# A nanobody against a PepSY domain-containing protein

A tryptophan on a helix is the landmark of this site on a PepSY domain-containing protein. Valines and a glycine offer nonpolar surface nearby, while serines, an aspartate and a glutamine offer hydrogen bonds. The binder is a 123-residue nanobody. Every structure and binding effect here is a computed prediction and may be mistaken.

Target: MGAMKTSIKVLSCTFALLLALWPAARADDDWRSLHDDVRAGRLVSLGSVLDWLEQHYVGNVIEVELDRDDGKVYYEIEMVGPQGQVVEFEFDAATGELVGIEGVNINGMKR

Starting nanobody: QVKLEESGGGSVQAGGSLRLSCAASGHIDGYIAWGWFRQVPGKEREGVARISTSSGRTWYADSVRDRFTISQDNAKNTVYLQMNSLKLEDTAIYYCTLAEGPGDFLESVYKVWGQGTQVTVSS

The predicted pose of the binder on its target:
């Protein structure tokens, strides 16, 4: 009875500790890898993407996410337009190309 | 088609300064940034500096940061590169260019190129 209860407690503490650390470590590694990739010229900077977006659309950026999928990297950018529309832009981070736009009344935000 | 013409190149002793200029022959409304690139013969062309035509935000290669300054005069359709504290390794042909897309120094987004101007740094 006591040895099995002791083993369960130790396992639970280890499991909780690993879960608590995993997301933070991966997030830090993702951002460091981005900085290295931009410096090496493998990816375009977020700043150049935001500069392009601000020149072509009116609104405020409310969220930026880095998405890695099958070895490709994307910037996903949410923007709130002047009429309250929420639009999400997706850029290929290696080429700087706009590859997706989702939302309503997107034309109402074009400059 | 917009045409770009560089000027201001020449020879200078190490530690000296030069200012490059580049004028566009027409409207640049479709371009979001100016760029300066350089090429040493036998090597790939590399980015030096970029400036947003609208915001004035700047980007620099690490090798020139704090020594070179890119600037623009929108009224004259002109971009400049002030080069201070010049080193032997700054010897190259310098090209001005215009970009249509995000890309820092990704050459594929730069669509219009000047003929280049030689900068030679001697000891």
């Amino acid at each position: 009875m006591g040895a099995m209860k002791t083993s369960i407690k130790v396992l639970s503490c280890t499991f909780a500790l690993l879960l608590a650390l995993w997301p933070a470590a991966r997030a830090d590694d993702d951002w460091r890898s981005l900085h290295d990739d931009v410096r090496a010229g493998r990816l375009v900077s977020l700043g150049s993407v935001l500069d392009w977006l601000e020149q072509h659309y009116v609104g405020n950026v409310i969220e930026v996410e880095l998405d890695r999928d099958d070895g490709k990297v994307y910037y996903e950018i949410e923007m709130v337009g002047p009429q309250g529309q929420v639009v999400e832009f997706e850029f290929d981070a290696a080429t700087g190309e706009l590859v997706g736009i989702e939302g309503v009344n997107i034309n109402g935000m074009k400059r | 088609q917009v045409k770009l013409e560089e000027s201001g190149g020449g020879s200078v002793q190490a530690g000296g300064s030069l200012r490059l200029s580049c004028a566009a022959s027409g409207h640049i409304d479709g371009y979001i940034a100016w760029g300066w690139f350089r090429q040493v013969p036998g090597k790939e062309r590399e980015g030096v500096a970029r400036i947003s035509t609208s915001s004035g935000r700047t980007w620099y290669a690490d090798s020139v940061r704090d020594r070179f300054t890119i600037s623009q005069d929108n009224a004259k359709n002109t971009v400049y590169l002030q080069m201070n504290s010049l080193k032997l390794e700054d010897t190259a042909i310098y090209y001005c260019t215009l970009a249509e897309g995000p890309g820092d120094f990704l050459e594929s987004v730069y669509k219009v190129w000047g003929q280049g101007t030689q900068v030679t740094v001697s000891s």

Numbering runs sequentially along each chain, with no antibody scheme applied. In CDR1, the binder's I32 lies against target W52 and Q55. From CDR2, S52, S54 and S55 hydrogen-bond to the target's D51/Q55 patch, and W59 covers target G47, S48 and D51. CDR3 sets P102 beside target W52, with G103 and D104 reaching target S45 and S48 between them, and L106 touching target T95. Each mutant is built on the current lead, initially this starting design, and compared with it.

## S52N

Predicted affinity following S52N turns out far lower. The binder's S52, in CDR2, hydrogen-bonds to target D51 and Q55, whereas the asparagine mutant cannot be placed reliably on the target. An amide can also donate and accept hydrogen bonds, but its longer reach may not suit this spacing.

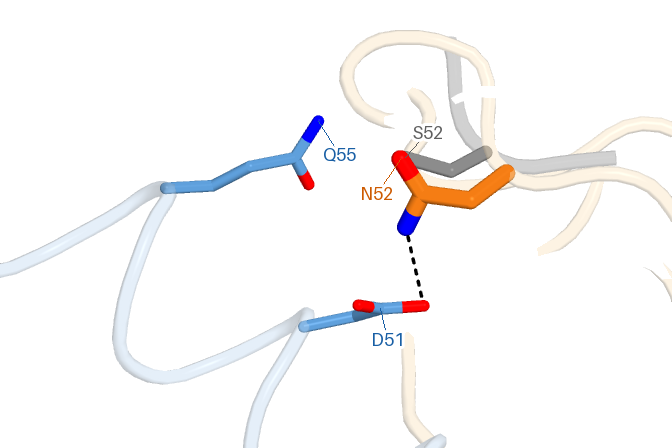
S52N beside target D51 and Q55, with the old side chain gray, the new one orange and target residues blue. Each close-up shows one of several predicted models, with close polar atoms joined by dashes; the text follows the consensus of the predictions, so the two can differ.

## S52H

S52H leaves the binder's modelled hold on the target much looser. No dependable complex emerges to show what replaces the serine's bonds to target D51 and Q55. As with asparagine, I suspect the larger side chain lacks room.

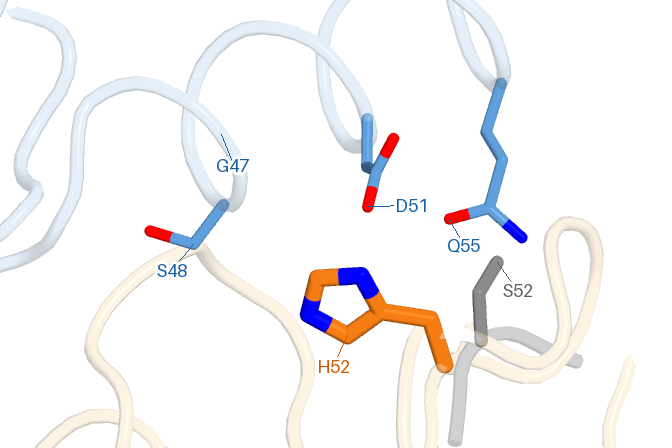
S52H with target G47, S48, D51 and Q55.

## E100T

Swapped into the current lead, E100T boosts predicted binding. The CDR3 glutamate only grazes target W52, while the threonine hydrogen-bonds to it through its own backbone. Elsewhere, binder S54 loses its hydrogen bond to target Q55. Since the new contact uses the main chain, the shorter, uncharged, branched residue may help by settling the loop. E100T is carried forward.

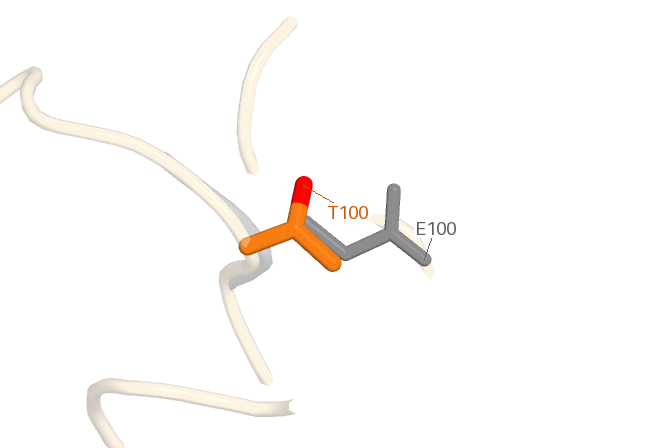
E100T, with no target residue near enough to draw.

## D104E

Under D104E, computed affinity goes up. The CDR3 aspartate rests against target V44 and S45 and hydrogen-bonds to S45 and S48. Glutamate keeps only the bonds to the backbone and side chain of target S45. The extra methylene might give the carboxylate a more relaxed approach, though the contacts alone do not explain the gain. The current lead becomes E100T/D104E.

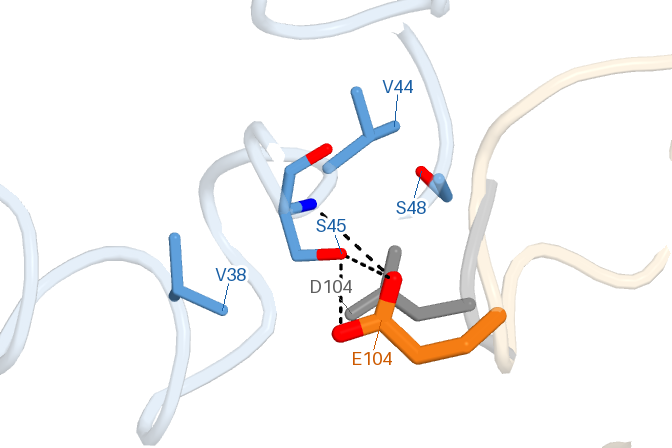
D104E with target V38, V44, S45 and S48.

## Y110L

Y110L greatly weakens predicted binding. Neither residue at this CDR3 position keeps steady contact with the target, yet the interface changes. Binder S52 and S54 let go of target Q55, and W59 of target D51. New links from the binder's Y31 backbone to target Q55, and from its R57 to target D51, do not compensate. The tyrosine may support the shape of the binding loops.

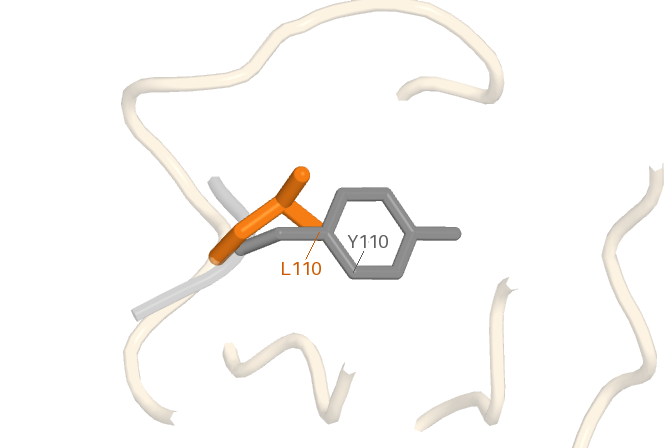
Y110L, with no target residue within drawing range.

## Y31I

Carrying Y31I, the nanobody is predicted to bind about as well as the current lead. The CDR1 tyrosine has no lasting target contact, and isoleucine merely brushes target Q55, so little seems to be at stake in this exchange. The lead keeps its tyrosine.

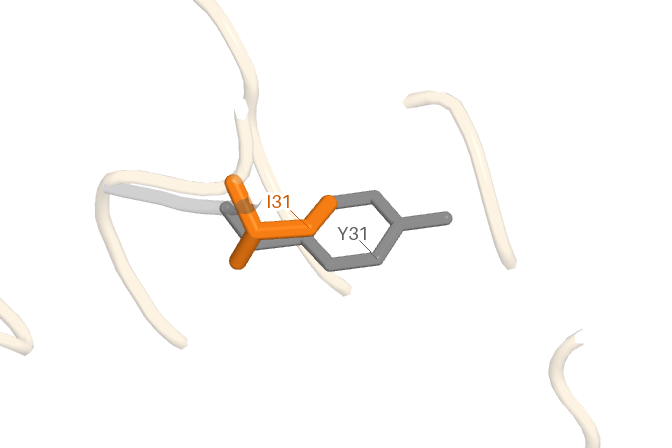
Y31I, with no target residue close enough to show.

## G101N

Modelled affinity after G101N is far lower. The CDR3 glycine just skims target W52, and with asparagine there is no trustworthy placement. Glycine can adopt backbone angles that other residues find costly, and the loop may need these just before binder P102.

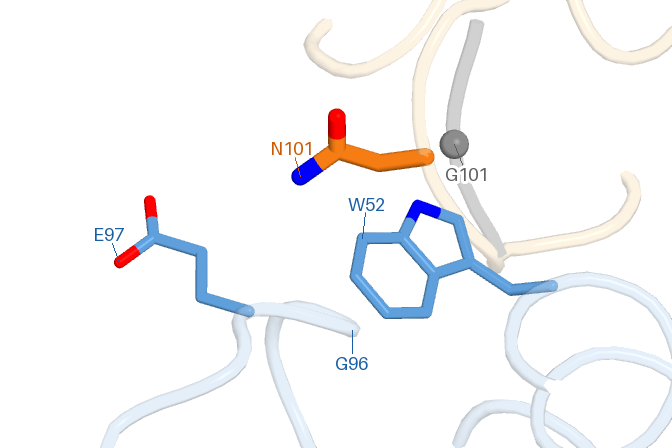
G101N with target W52, G96 and E97.

## S52A

S52A loosens the predicted grip. Alanine touches target D51 but cannot make the serine's hydrogen bonds to D51 and Q55. Binder I32 also loses its backbone bond to target Q55, despite gains elsewhere: binder R57 pairs with target D51, and F105 meets target G41 and L43. The penalty is milder than with asparagine or histidine, suggesting that excess size costs more here than a missing hydroxyl.

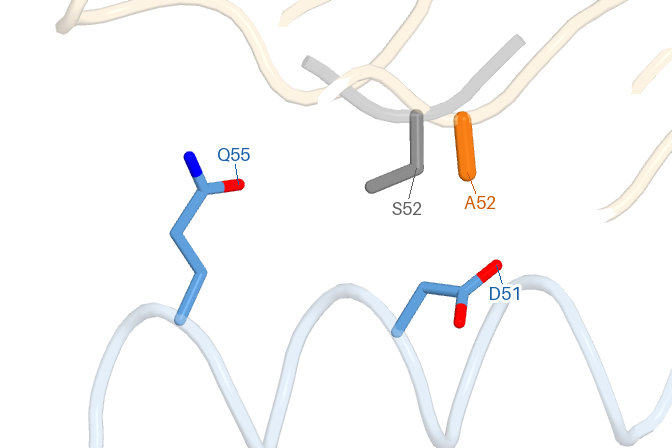
S52A beside target D51 and Q55.

## I32Y

Introduced into the current lead, I32Y severely impairs modelled binding. Tyrosine retains the CDR1 isoleucine's contacts with target W52 and Q55, including the backbone bond, and adds packing and a hydrogen bond to target H56. Binder S54 even regains its bond to target Q55. These contacts do not account for the loss; perhaps accommodating the ring strains the loop.

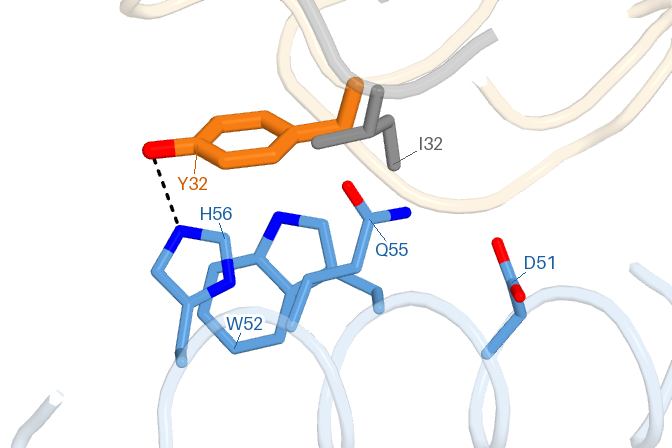
I32Y with target D51, W52, Q55 and H56.

## E104P

With E104P, predicted affinity drops sharply, and the complex has no reliable geometry. Proline lacks the carboxylate with which the binder's glutamate holds target S45, and it also restricts the CDR3 backbone. Either could be responsible.

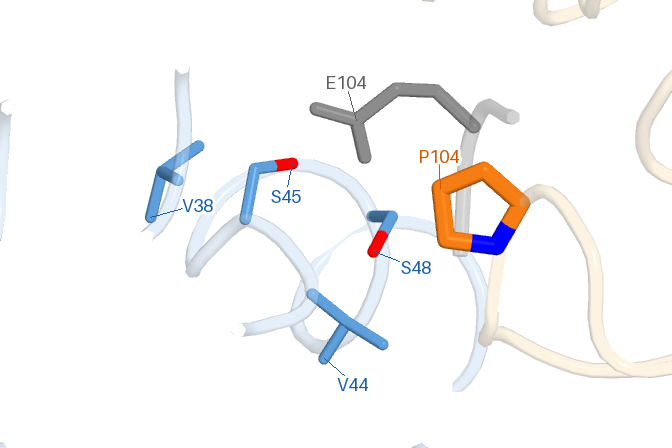
E104P with target V38, V44, S45 and S48.

## G101P

G101P weakens computed binding by a wide margin. Where glycine lightly touches target W52, the proline mutant yields no credible docking. It puts a rigid residue directly before binder P102, and the result fits the idea that this turn needs glycine's freedom.

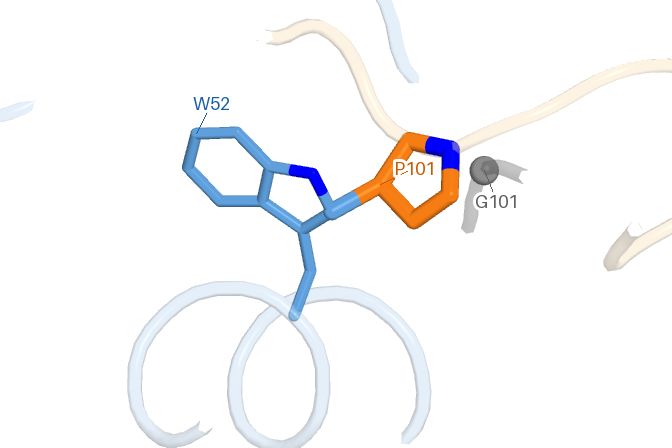
G101P beside target W52.

## W59L

Bearing W59L, the nanobody is expected to be a much weaker binder than the current lead. The CDR2 tryptophan spreads over target G47, S48 and D51 and hydrogen-bonds to target S45; with leucine, the binding mode is uncertain. The helix surface at a glycine probably suits a broad, flat ring, and leucine supplies neither that shape nor a side-chain donor.

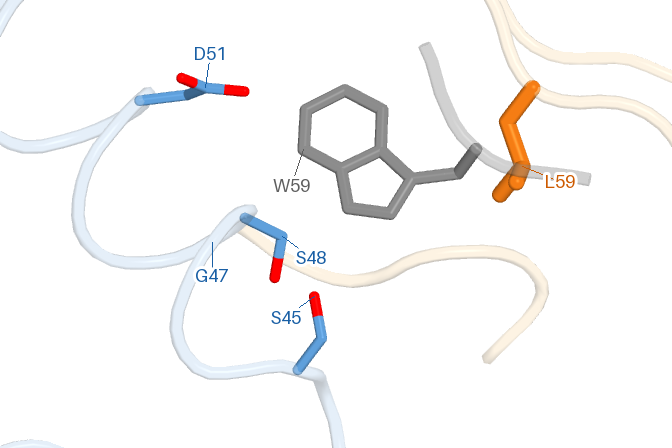
W59L with target S45, G47, S48 and D51.

## S54V

Affinity following S54V is predicted to be lower. The CDR2 serine lies against target Q55, while valine contacts target D51 and E54 instead. Binder I32 and S52 lose their hydrogen bonds to target Q55, and the R57 and F105 contacts seen with S52A return. A branched, nonpolar group seems to draw the loop away from its polar partner.

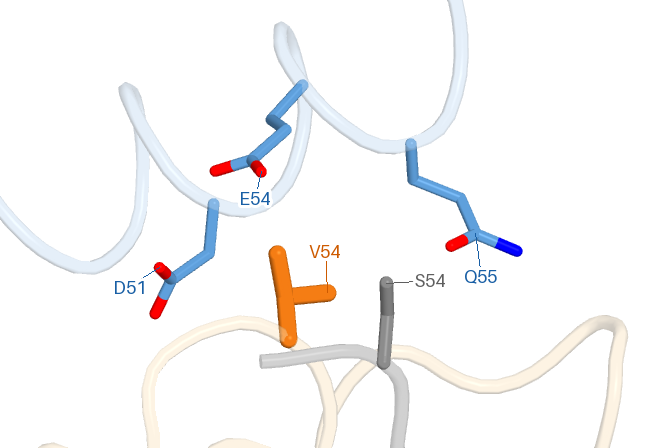
S54V with target D51, E54 and Q55.

## P102L

P102L leaves the modelled hold far looser. The CDR3 proline nestles among target S48, V49, W52 and G96. Leucine keeps all but S48 and forms main-chain bonds with target T95 and G96, but the whole binder shifts. It gains contacts around target T95 and E97 while its I32 leaves target Q55 and its S52 releases target D51. Proline's compact ring apparently keeps the loops in register.

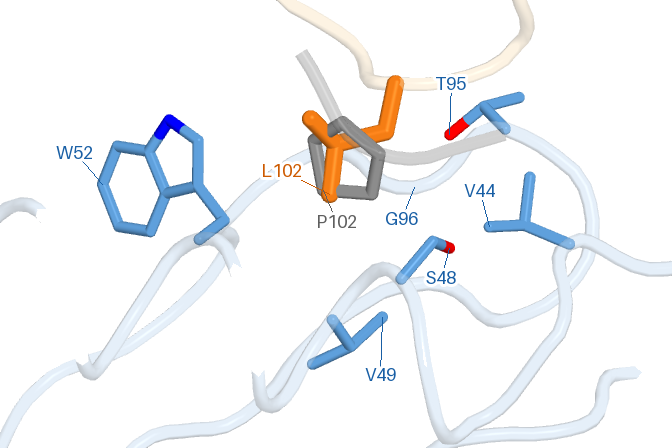
P102L among target V44, S48, V49, W52, T95 and G96.

## S55R

Placed in the current lead, S55R badly impairs predicted binding. This CDR2 serine hydrogen-bonds to target D51, whereas arginine reaches target E54 and forms a salt bridge. Binder R57 pairs with target D51 too, but S52 and S54 lose target Q55 and W59 loses target G47. Matching the acidic surface with positive charge seems a poor trade for the close fit of the serines.

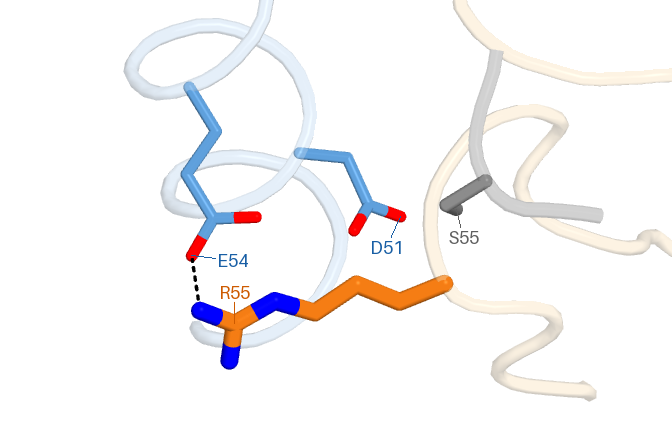
S55R beside target D51 and E54.

## P102Q

Under P102Q, computed affinity falls steeply, and no convincing arrangement is found. Glutamine is long, flexible and polar, probably a poor substitute for a ring seated against target V49 and W52.

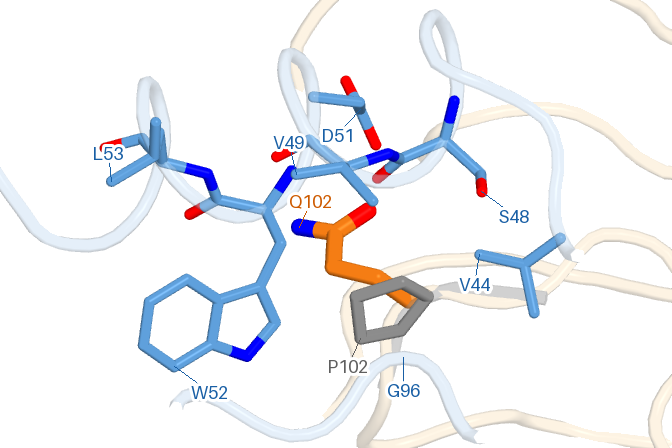
P102Q, laid onto the earlier design's pose, with target V44, S48, V49, D51, W52, L53 and G96.

## G101S

G101S strongly weakens predicted binding. Glycine's glancing contact with target W52 gives way to a complex that cannot be positioned with confidence. That even serine fares like asparagine and proline suggests a need for glycine's backbone angles, or no space for a side chain.

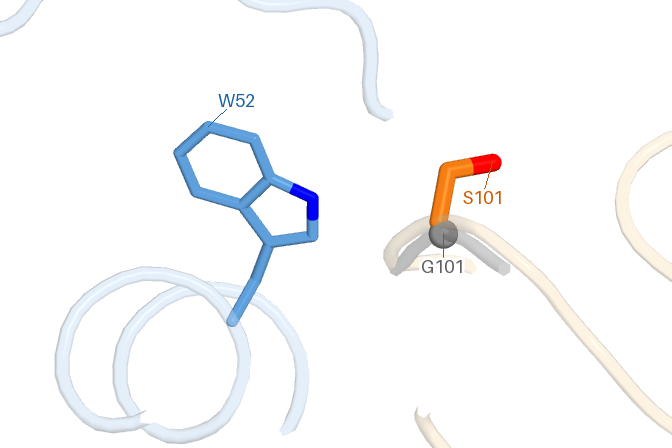
G101S beside target W52.

## S52T

With S52T, the binder is probably weaker than the current lead, according to the prediction. Threonine keeps the hydrogen bond to target D51 and presses against it, but loses target Q55. Binder R57 gains target D51 as S55 loses it, and W59 comes off target G47 and S48. The hydroxyl survives, so the added methyl is the likely disturbance.

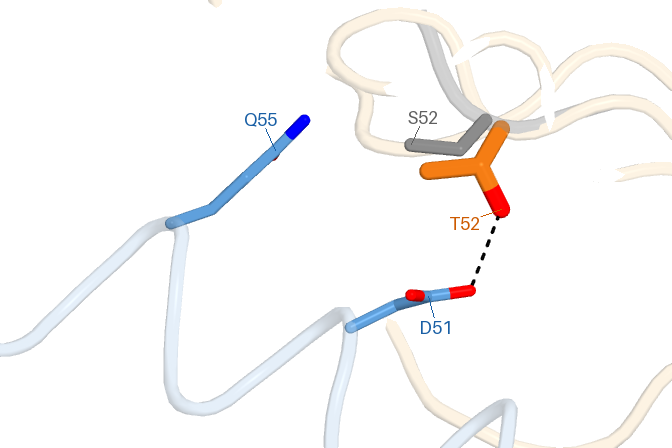
S52T beside target D51 and Q55.

## P102S

Predicted affinity after P102S comes out far lower, with no well-defined complex. Serine offers neither proline's nonpolar surface for target V49 and W52 nor its backbone restraint. With leucine and glutamine also faring poorly, neither greasiness nor small size appears to be enough.

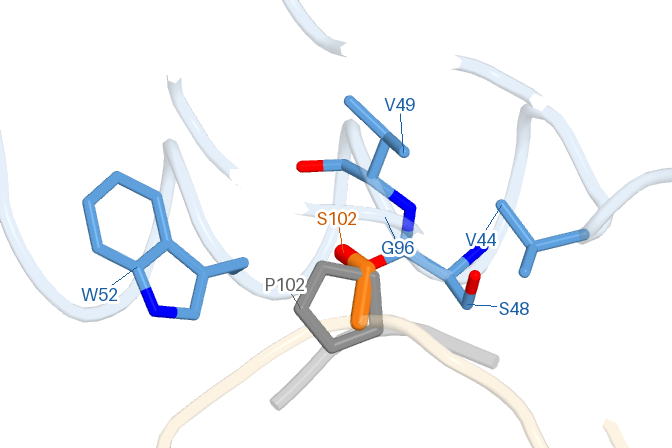
P102S with target V44, S48, V49, W52 and G96.

## The resulting design

The best design overall is E100T/D104E, predicted to bind far better than the starting nanobody. Its modelled interface is confident and includes a salt bridge from framework residue D62 to target R39.

Final nanobody: QVKLEESGGGSVQAGGSLRLSCAASGHIDGYIAWGWFRQVPGKEREGVARISTSSGRTWYADSVRDRFTISQDNAKNTVYLQMNSLKLEDTAIYYCTLATGPGEFLESVYKVWGQGTQVTVSS

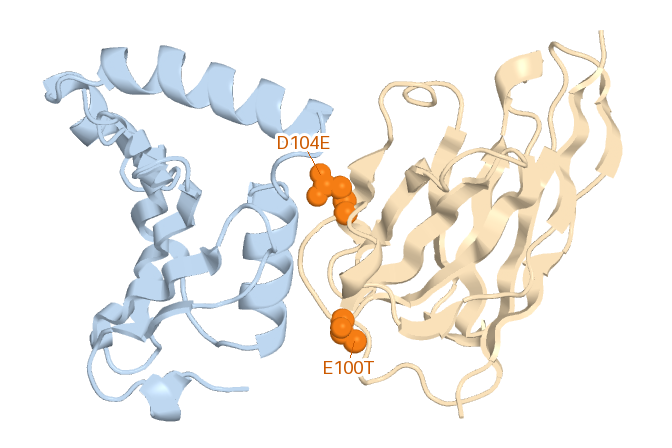
The final complex, with the target pale blue, the binder pale orange and the side chains that differ from the start as orange spheres.

## What this target wants

In CDR3, the predictions favor glycine at 101 followed by proline at 102, whose ring sits among target S48, V49, W52 and G96. They prefer threonine to glutamate at 100, and glutamate to aspartate or proline at 104, where the carboxylate holds target S45. Binder G103 and L106 also contact the target, but replacements there are untested.

Along the target's helix, they favor small hydroxyl side chains at binder positions 52, 54 and 55, facing target D51 and Q55, with serine beating every alternative tried. They also favor tryptophan's flat face at 59, over target G47, and isoleucine rather than tyrosine at 32. Binder position 31 tolerates isoleucine, but Y110 is best kept despite having no steady target contact.

The changes to avoid are added bulk among the CDR2 serines and any disturbance of the CDR3 glycine and proline. A new salt bridge or hydrogen bond is no assurance of better predicted binding, particularly when it comes at the cost of the binder's bonds to target Q55.